Biochemist: The target is a HutD family protein: MSTFRRVPAEALRAEPWANGGGTTTVLDSGPATTDWQWRLSIAQLDRDADFSALPGVRRQFATLDAPLTLHFPDGTDRPLLRLGIARFDGEAAPRAELTNGPTRAFNLMLRDDIEGELVVRPLTGAMLLPASSQSHWFVHMLAGQAQIHAGPEATSVAQGDSIWIDTQTSERLRIDGGGEIVLVRLDVHPAEG

The starting minibinder is: MTEEEKQLEEDIEETEEEIKEAKETLKEFRKNGVKQDSYAFITVRTALHYLQVVYRPYLKQRQ

Here is the predicted structure of the unmutated complex.
């Protein structure tokens, strides 16, 4: 079992939305391609957009390039600064208002009892990730570059790279570099590649 | 108390201090007029978020 498993970039395709307001690229999903329980994606939002209702899906949503406000059907407004994250039930189906131009958005979608956590942040040196036999880390490099160390093994990530880290065998996880990075912890085995 | 338990307790204490310092830094940023969309503000806010939702819960779960 490899400590690092890269998501092949050549397999990724941006799919346009039916309404023409943006595109979505699915980075990975599992355990089945047609009947996923978790899904990671990046959307490009070019204008204000309505979210589709996704019953049974819990969402963690980050705006990457610019702020926006989510308007929920219950009248709640959730402003998000750049790299800010909102958590909501997919059935809520908010409307996104772009308050300062277009933005990409990172989506973590979870069904059933699958647990996970989305983190998006600048990387200005080193950070540590918790090691756990029951969790897997997904890394996507938004800007810049970094090295990831898992015990004696190491790999590099650059802008646009996506990689899974097998925490079952790692005693210590360290990411060292500069730029902006997406981190997702999943408490399931990632999809077979 | 084992060495592992002692180290974990120290890690929790250090993490709580980091969270407190990050919160104080954000308060100082607001007092001094640092904009919330500045890179400095974003960096501290997201570091605080990581500690609160990932690292501190990880440490507490191991207690």
């Amino acid at each position: 079992m490899s400590t690092f498993r890269r998501v092949p970039a050549e397999a990724l395709r941006a799919e346009p939305w039916a309404n023409g307001g943006g595109t979505t690229t699915v980075l990975d999903s599992g355990p089945a391609t047609t009947d996923w329980q978790w899904r990671l994606s990046i959307a490009q939002l070019d204008r204000d957009a309505d979210f589709s209702a996704l019953p049974g899906v819990r969402r963690q949503f980050a705006t990457l390039d610019a702020p926006l406000t989510l308007h929920f059907p219950d009248g709640t407004d959730r402003p998000l600064l750049r790299l800010g994250i909102a958590r909501f039930d997919g059935e809520a189906a908010p409307r996104a208002e772009l308050t300062n131009g277009p933005t990409r958005a990172f989506n973590l979608m979870l069904r059933d009892d699958i647990e996970g956590e989305l983190v998006v942040r600048p990387l200005t040196g080193a950070m540590l990730l918790p090691a756990s036999s029951q969790s897997h880390w997904f890394v996507h490099m938004l800007a810049g570059q970094a090295q990831i160390h898992a015990g004696p093994e190491a790999t590099s990530v650059a802008q646009g790279d996506s990689i899974w880290i097998d925490t079952q065998t790692s005693e210590r996880l360290r990411i060292d570099g500069g730029g902006e990075i997406v981190l997702v912890r999943l408490d399931v085995h990632p999809a077979e590649g | 108390m084992t060495e592992e338990e002692k180290q974990l307790e120290e890690d929790i204490e250090e993490t709580e201090e980091e969270i407190k310092e990050a919160k104080e830094t954000l308060k100082e940023f607001r007092k001094n007029g640092v904009k919330q969309d500045s890179y400095a503000f974003i960096t501290v806010r997201t570091a605080l978020h990581y500690l609160q939702v990932v690292y501190r819960p990880y440490l507490k779960q191991r207690q």

Structural biologist: All structures and binding outcomes here are computed predictions, not measurements.

Biochemist: The first trial changes binder threonine 25 to isoleucine, at a first-helix position with no steady target contact. Is the variant predicted to bind more tightly?

Structural biologist: Yes, more tightly, and it becomes the parent for subsequent substitutions. Ile25 makes no steady contact either, though binder Tyr55 now meets target Leu129. Isoleucine may stabilize the helix and help indirectly.

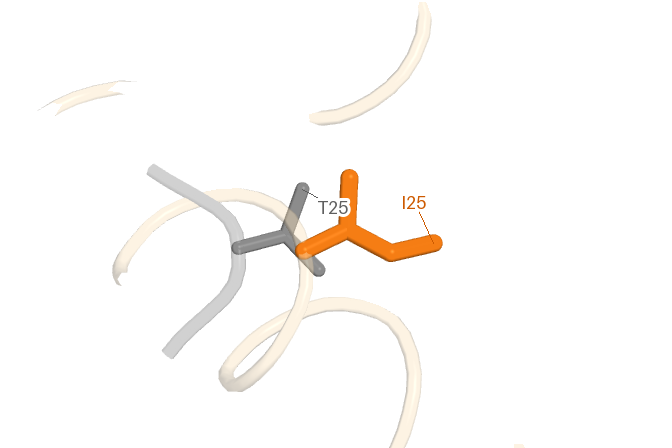
Threonine 25 to isoleucine, with the old side chain gray and the new orange; target residues, otherwise blue, are too distant to appear. Throughout, dashed lines are the polar contacts of just the one model drawn; the description keeps to bonds found in a majority of the models.

Biochemist: Binder Asp11, in the first helix, forms a salt bridge with target Arg172. Does aspartate 11 to asparagine gain or lose affinity?

Structural biologist: It loses a great deal of predicted affinity. Asn11 has no lasting target contact, suggesting that this parent depends on the charge pairing.

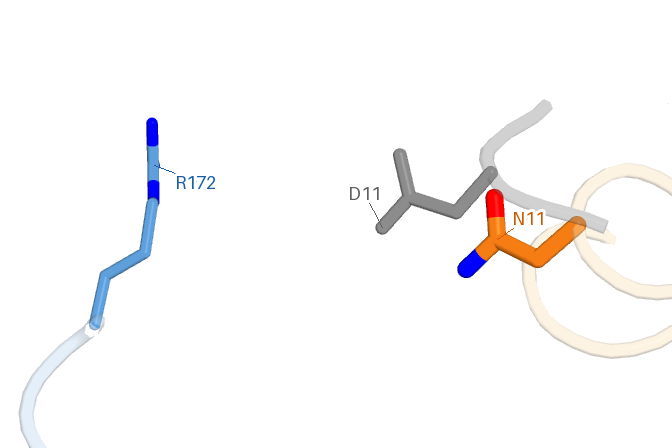
Aspartate 11 to asparagine, beside target Arg172.

Biochemist: In the second helix, binder Ile42 rests against target Leu83 and Pro122. Is isoleucine 42 to valine beneficial, detrimental or neutral?

Structural biologist: Strongly detrimental in the prediction. Val42 keeps both partners, so the contacts don't explain it. Perhaps the smaller side chain fills the space less well.

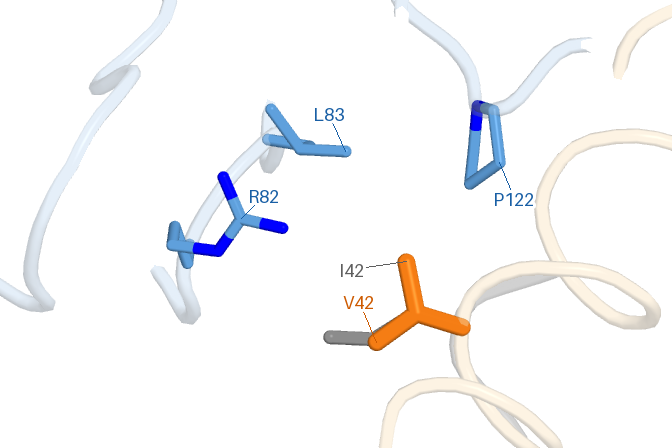
Isoleucine 42 to valine, with target Arg82, Leu83 and Pro122.

Biochemist: Binder Tyr58 lies against target Pro130. What would you anticipate from tyrosine 58 to tryptophan?

Structural biologist: A decline in predicted binding. Trp58 keeps that contact and reaches target Arg172, but binder Thr43 and Tyr55 lose target Pro122 and Leu129, respectively. The larger ring may disturb the fit despite gains elsewhere.

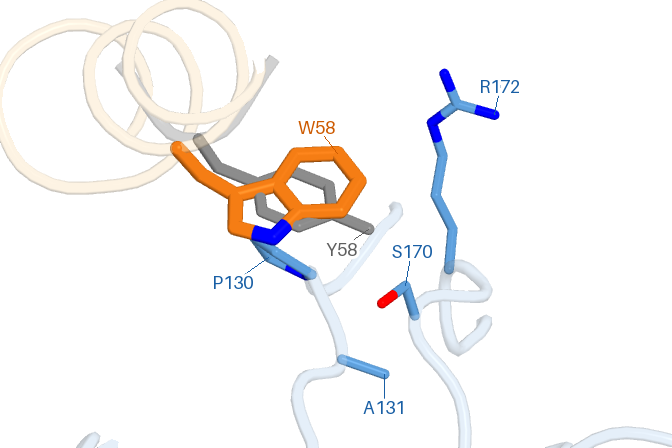
Tyrosine 58 to tryptophan, with target Pro130 and Arg172.

Biochemist: Gln36, in the binder's loop, just grazes target Leu81. What is the outcome of glutamine 36 to phenylalanine?

Structural biologist: A large reduction in predicted binding. The variant cannot be placed reliably on the target, so contacts offer no explanation. The loop may tolerate a bulky hydrophobic ring poorly.

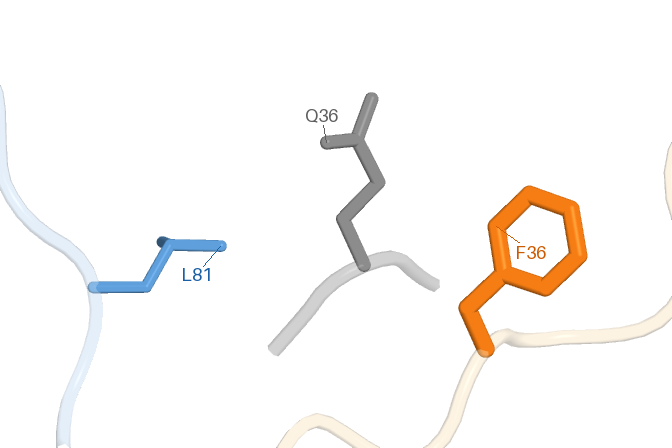
Glutamine 36 to phenylalanine, overlaid on the parent's pose near target Leu81.

Biochemist: Binder Tyr50 sits against target Val119, Met127 and Leu129 and hydrogen-bonds to the Leu128 backbone. Does tyrosine 50 to isoleucine tighten binding?

Structural biologist: No, it is predicted to bind far less tightly, with no dependable pose. Isoleucine lacks the hydroxyl and probably cannot span this hydrophobic patch as a ring does.

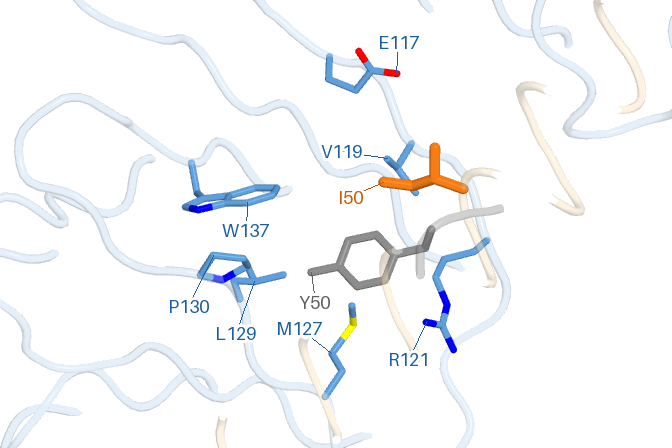
Tyrosine 50 to isoleucine, with target Val119, Met127 and Leu129.

Biochemist: Binder Tyr39 touches target Pro122 and hydrogen-bonds to target Glu180. Does tyrosine 39 to isoleucine gain or lose affinity?

Structural biologist: Predicted affinity falls sharply. Ile39 loses both interactions and only brushes target Arg82, probably lacking tyrosine's reach and flat face.

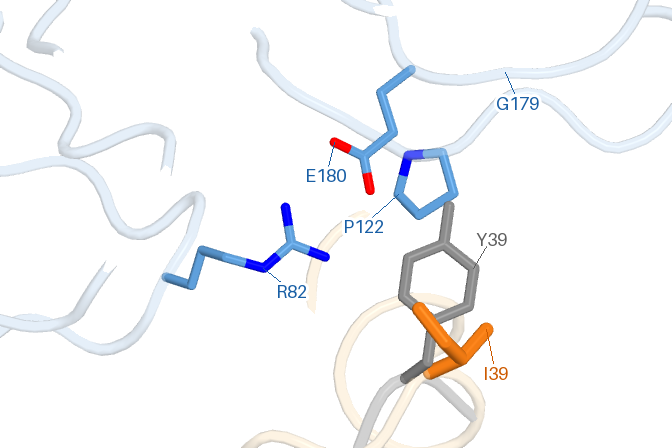
Tyrosine 39 to isoleucine, with target Arg82, Pro122 and Glu180.

Biochemist: Back to binder Tyr50, with its hydrophobic contacts and backbone hydrogen bond. How would you label tyrosine 50 to phenylalanine?

Structural biologist: Detrimental, as modelled, though less so than isoleucine. Phe50 retains target Val119, Met127 and Leu129 but cannot bond to the Leu128 backbone. Other contacts shift too, but both ring and hydroxyl appear to contribute.

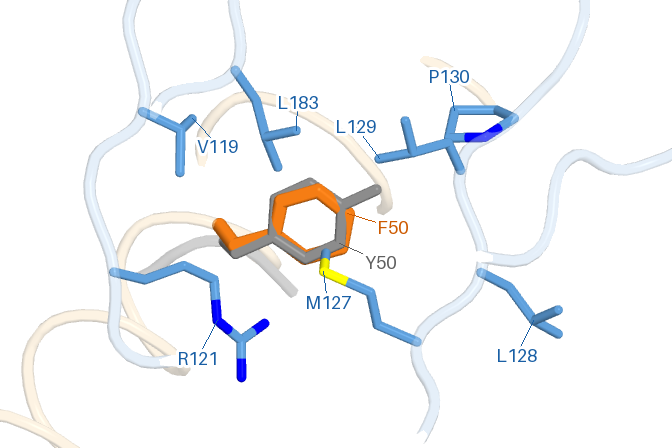
Tyrosine 50 to phenylalanine, with target Val119, Met127, Leu128 and Leu129.

Biochemist: What would you expect from isoleucine 42 to tryptophan, where the binder meets target Leu83 and Pro122?

Structural biologist: A steep decline in predicted binding. No trustworthy pose emerges; tryptophan is plausibly too large for the space.

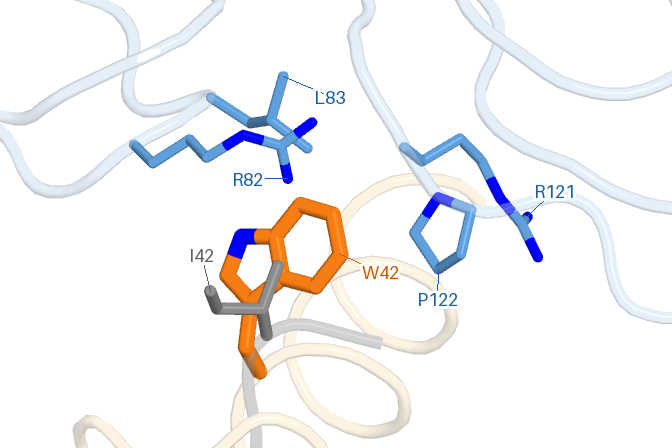
Isoleucine 42 to tryptophan, with target Leu83, Arg121 and Pro122.

Biochemist: And the outcome of tyrosine 39 to tryptophan, replacing the binder ring that engages target Pro122 and Glu180?

Structural biologist: A reduction in computed binding, milder than with isoleucine. Trp39 touches both residues but loses the hydrogen bond. An aromatic face seems to replace only part of what tyrosine supplies.

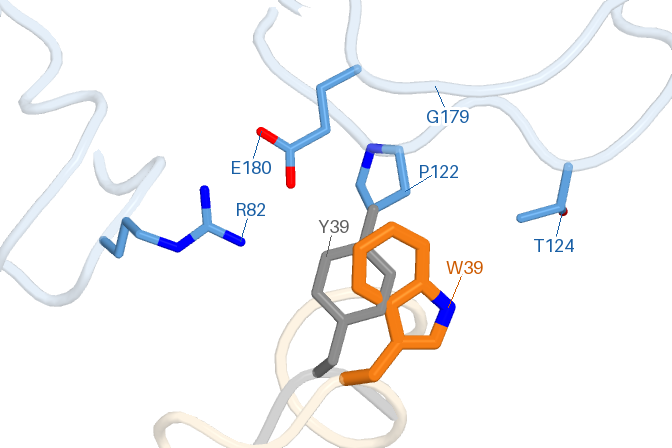
Tyrosine 39 to tryptophan, with target Pro122 and Glu180.

Biochemist: Asp37, in the binder's loop, lightly touches target Leu81. Does aspartate 37 to serine make binding tighter than the parent's?

Structural biologist: No, much weaker, the prediction says. Ser37 has no steady contact, the binder shifts, and its Thr43 and Tyr55 lose target contacts. Aspartate may shape the loop that positions the second helix.

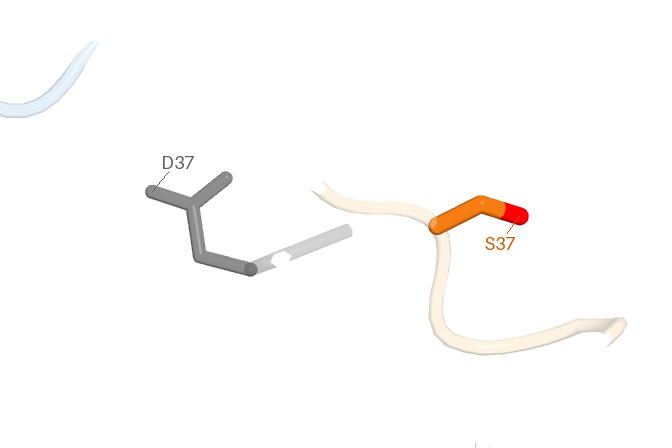
Aspartate 37 to serine, with the parent overlaid on the new pose and no target residue near enough to show.

Biochemist: Does aspartate 11 to histidine, at the binder's salt bridge to target Arg172, gain or lose affinity?

Structural biologist: It loses predicted affinity. His11 holds no steady contact, again suggesting that the negative charge matters in this parent. The contacts don't explain why asparagine fares worse.

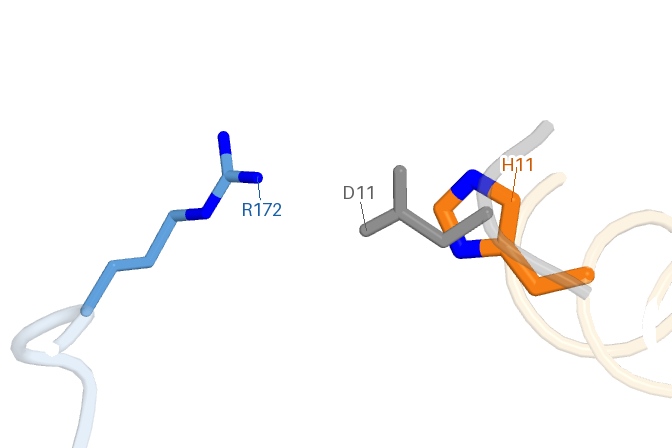
Aspartate 11 to histidine, beside target Arg172.

Biochemist: Which label fits aspartate 37 to asparagine, where the binder's loop skims target Leu81?

Structural biologist: Detrimental to predicted binding. Asn37 loses that light touch, and contacts elsewhere rearrange. It costs less than serine, so aspartate's shape and charge may both matter.

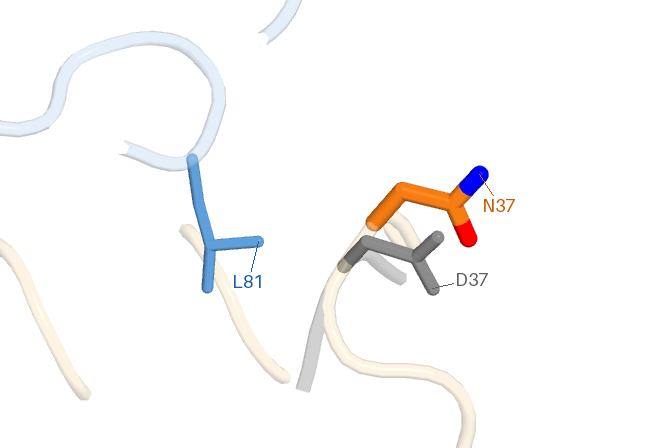
Aspartate 37 to asparagine, near target Leu81.

Biochemist: What do you anticipate from isoleucine 42 to alanine, at the binder's contact with target Leu83 and Pro122?

Structural biologist: A large decline in modelled binding. Ala42 loses the leucine and scarcely reaches the proline. With valine and tryptophan also faring badly, this site seems to need a closely matched size and shape.

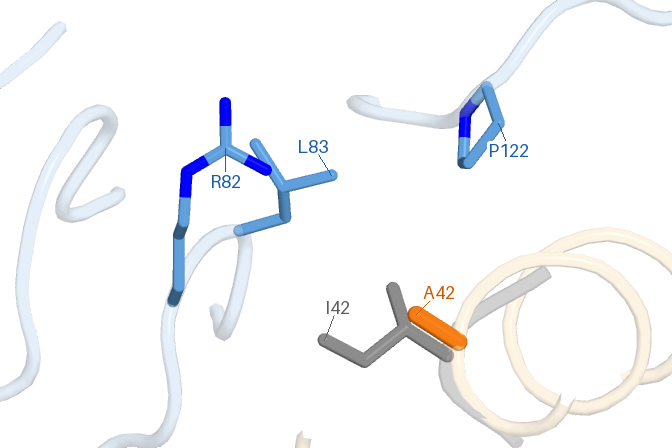
Isoleucine 42 to alanine, with target Arg82, Leu83 and Pro122.

Biochemist: Binder Pro57, in the second helix, has no consistent target contact. What is the outcome of proline 57 to valine?

Structural biologist: A predicted improvement, making this the new parent. Val57 nestles against target Pro130, Trp137 and Arg185. The pose shifts, shedding some contacts, while binder Asp11 packs against target Arg172 and binder Glu14 gains a salt bridge to it. Valine offers hydrophobic surface and restores the backbone NH that proline lacks, so both packing and a more regular helix may help.

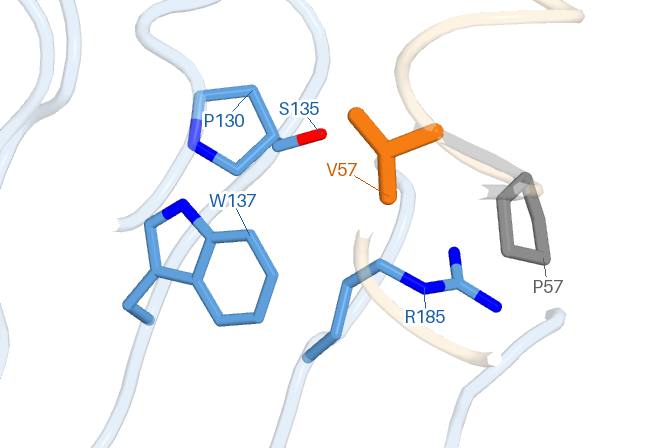
Proline 57 to valine, with the previous parent overlaid on the new pose near target Pro130, Trp137 and Arg185.

Biochemist: Binder Gln61 hydrogen-bonds to the backbone of target Ala131. Does glutamine 61 to threonine tighten binding?

Structural biologist: No, it is predicted to bind about as tightly, so the parent stays. Thr61 loses the bond and merely grazes target Ser132. That bond, near the helix end, probably contributes little.

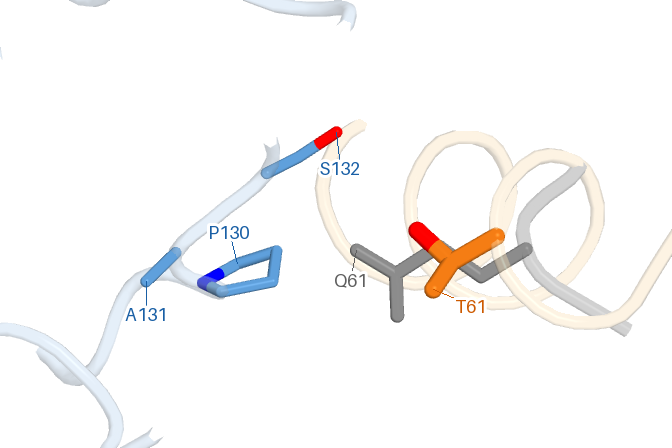
Glutamine 61 to threonine, with target Pro130, Ala131 and Ser132.

Biochemist: Binder Thr46 lies against target Val120 and Arg121. Does threonine 46 to glutamine gain or lose affinity?

Structural biologist: Neither; predicted affinity is roughly conserved, and the substitution is not kept. Gln46 hydrogen-bonds to the target backbone at Leu83 and Val120 and contacts target Leu83, Arg121 and Pro122. The cost of immobilizing and desolvating a flexible polar side chain may offset those bonds.

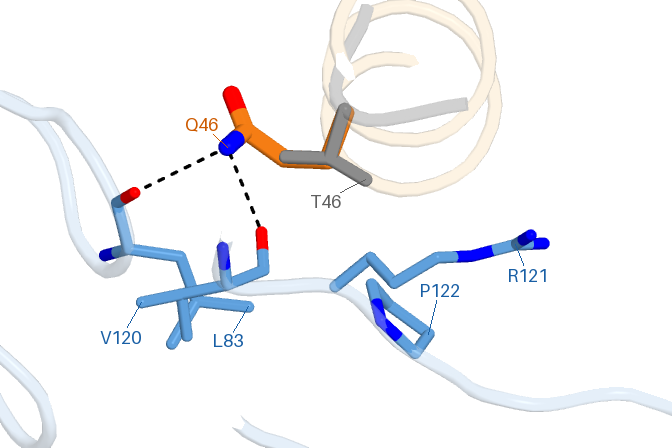
Threonine 46 to glutamine, with target Leu83, Val120, Arg121 and Pro122.

Biochemist: In this parent, binder Asp11 both touches target Arg172 and pairs with its charge. Is aspartate 11 to asparagine beneficial, detrimental or neutral here?

Structural biologist: Neutral in the prediction, so the parent stays. Asn11 loses the salt bridge but remains against the arginine. The same substitution is very costly in the earlier parent; binder Glu14 may now supply the needed charge.

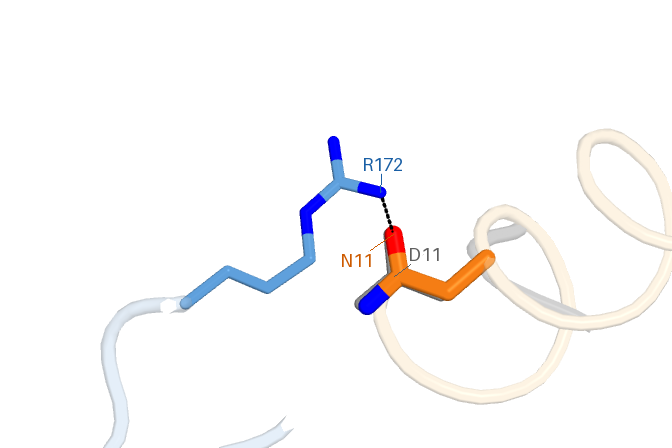
Aspartate 11 to asparagine in the Val57 parent, beside target Arg172.

Biochemist: Which design is best overall?

Structural biologist: The one combining threonine 25 to isoleucine with proline 57 to valine. It is predicted to bind far better than the start, with a confidently modelled interface: MTEEEKQLEEDIEETEEEIKEAKEILKEFRKNGVKQDSYAFITVRTALHYLQVVYRVYLKQRQ

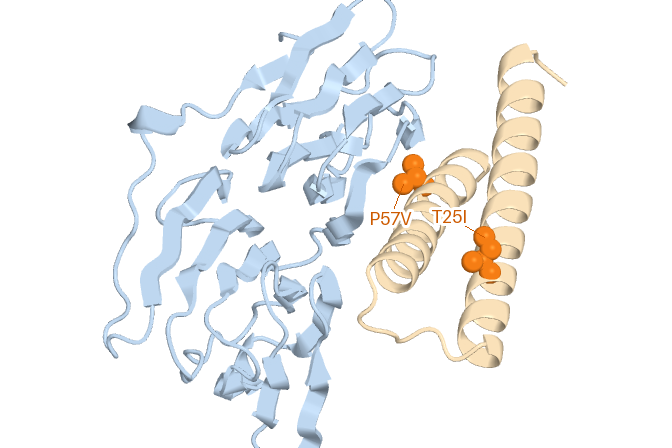
The final complex, with the target pale blue, the binder pale orange, and the binder's Ile25 and Val57 side chains as orange spheres.

Biochemist: What does this target want from a binder?

Structural biologist: The predictions favor a helix laying closely fitted side chains across the target's strands. Binder position 42 prefers isoleucine against target Leu83 and Pro122. Binder position 39 prefers tyrosine against that same proline. Binder position 50 also favors tyrosine, with its ring on target Met127 and Leu129 and a hydrogen bond to the Leu128 backbone. At binder position 57, valine beats proline and reaches target Pro130 and Trp137.

Around that core, they favor an acidic side chain near target Arg172, supplied by binder Asp11 and Glu14. The binder's Ile25, Gln36 and Asp37 are also preferred despite little direct contact, while its positions 46 and 61 tolerate the substitutions tried.

They argue against resizing binder Ile42, replacing the tyrosines at 39 and 50, enlarging the ring at 58, or putting phenylalanine at loop position 36. Extra contacts alone do not guarantee better predicted binding, and a substitution's effect can change with the parent.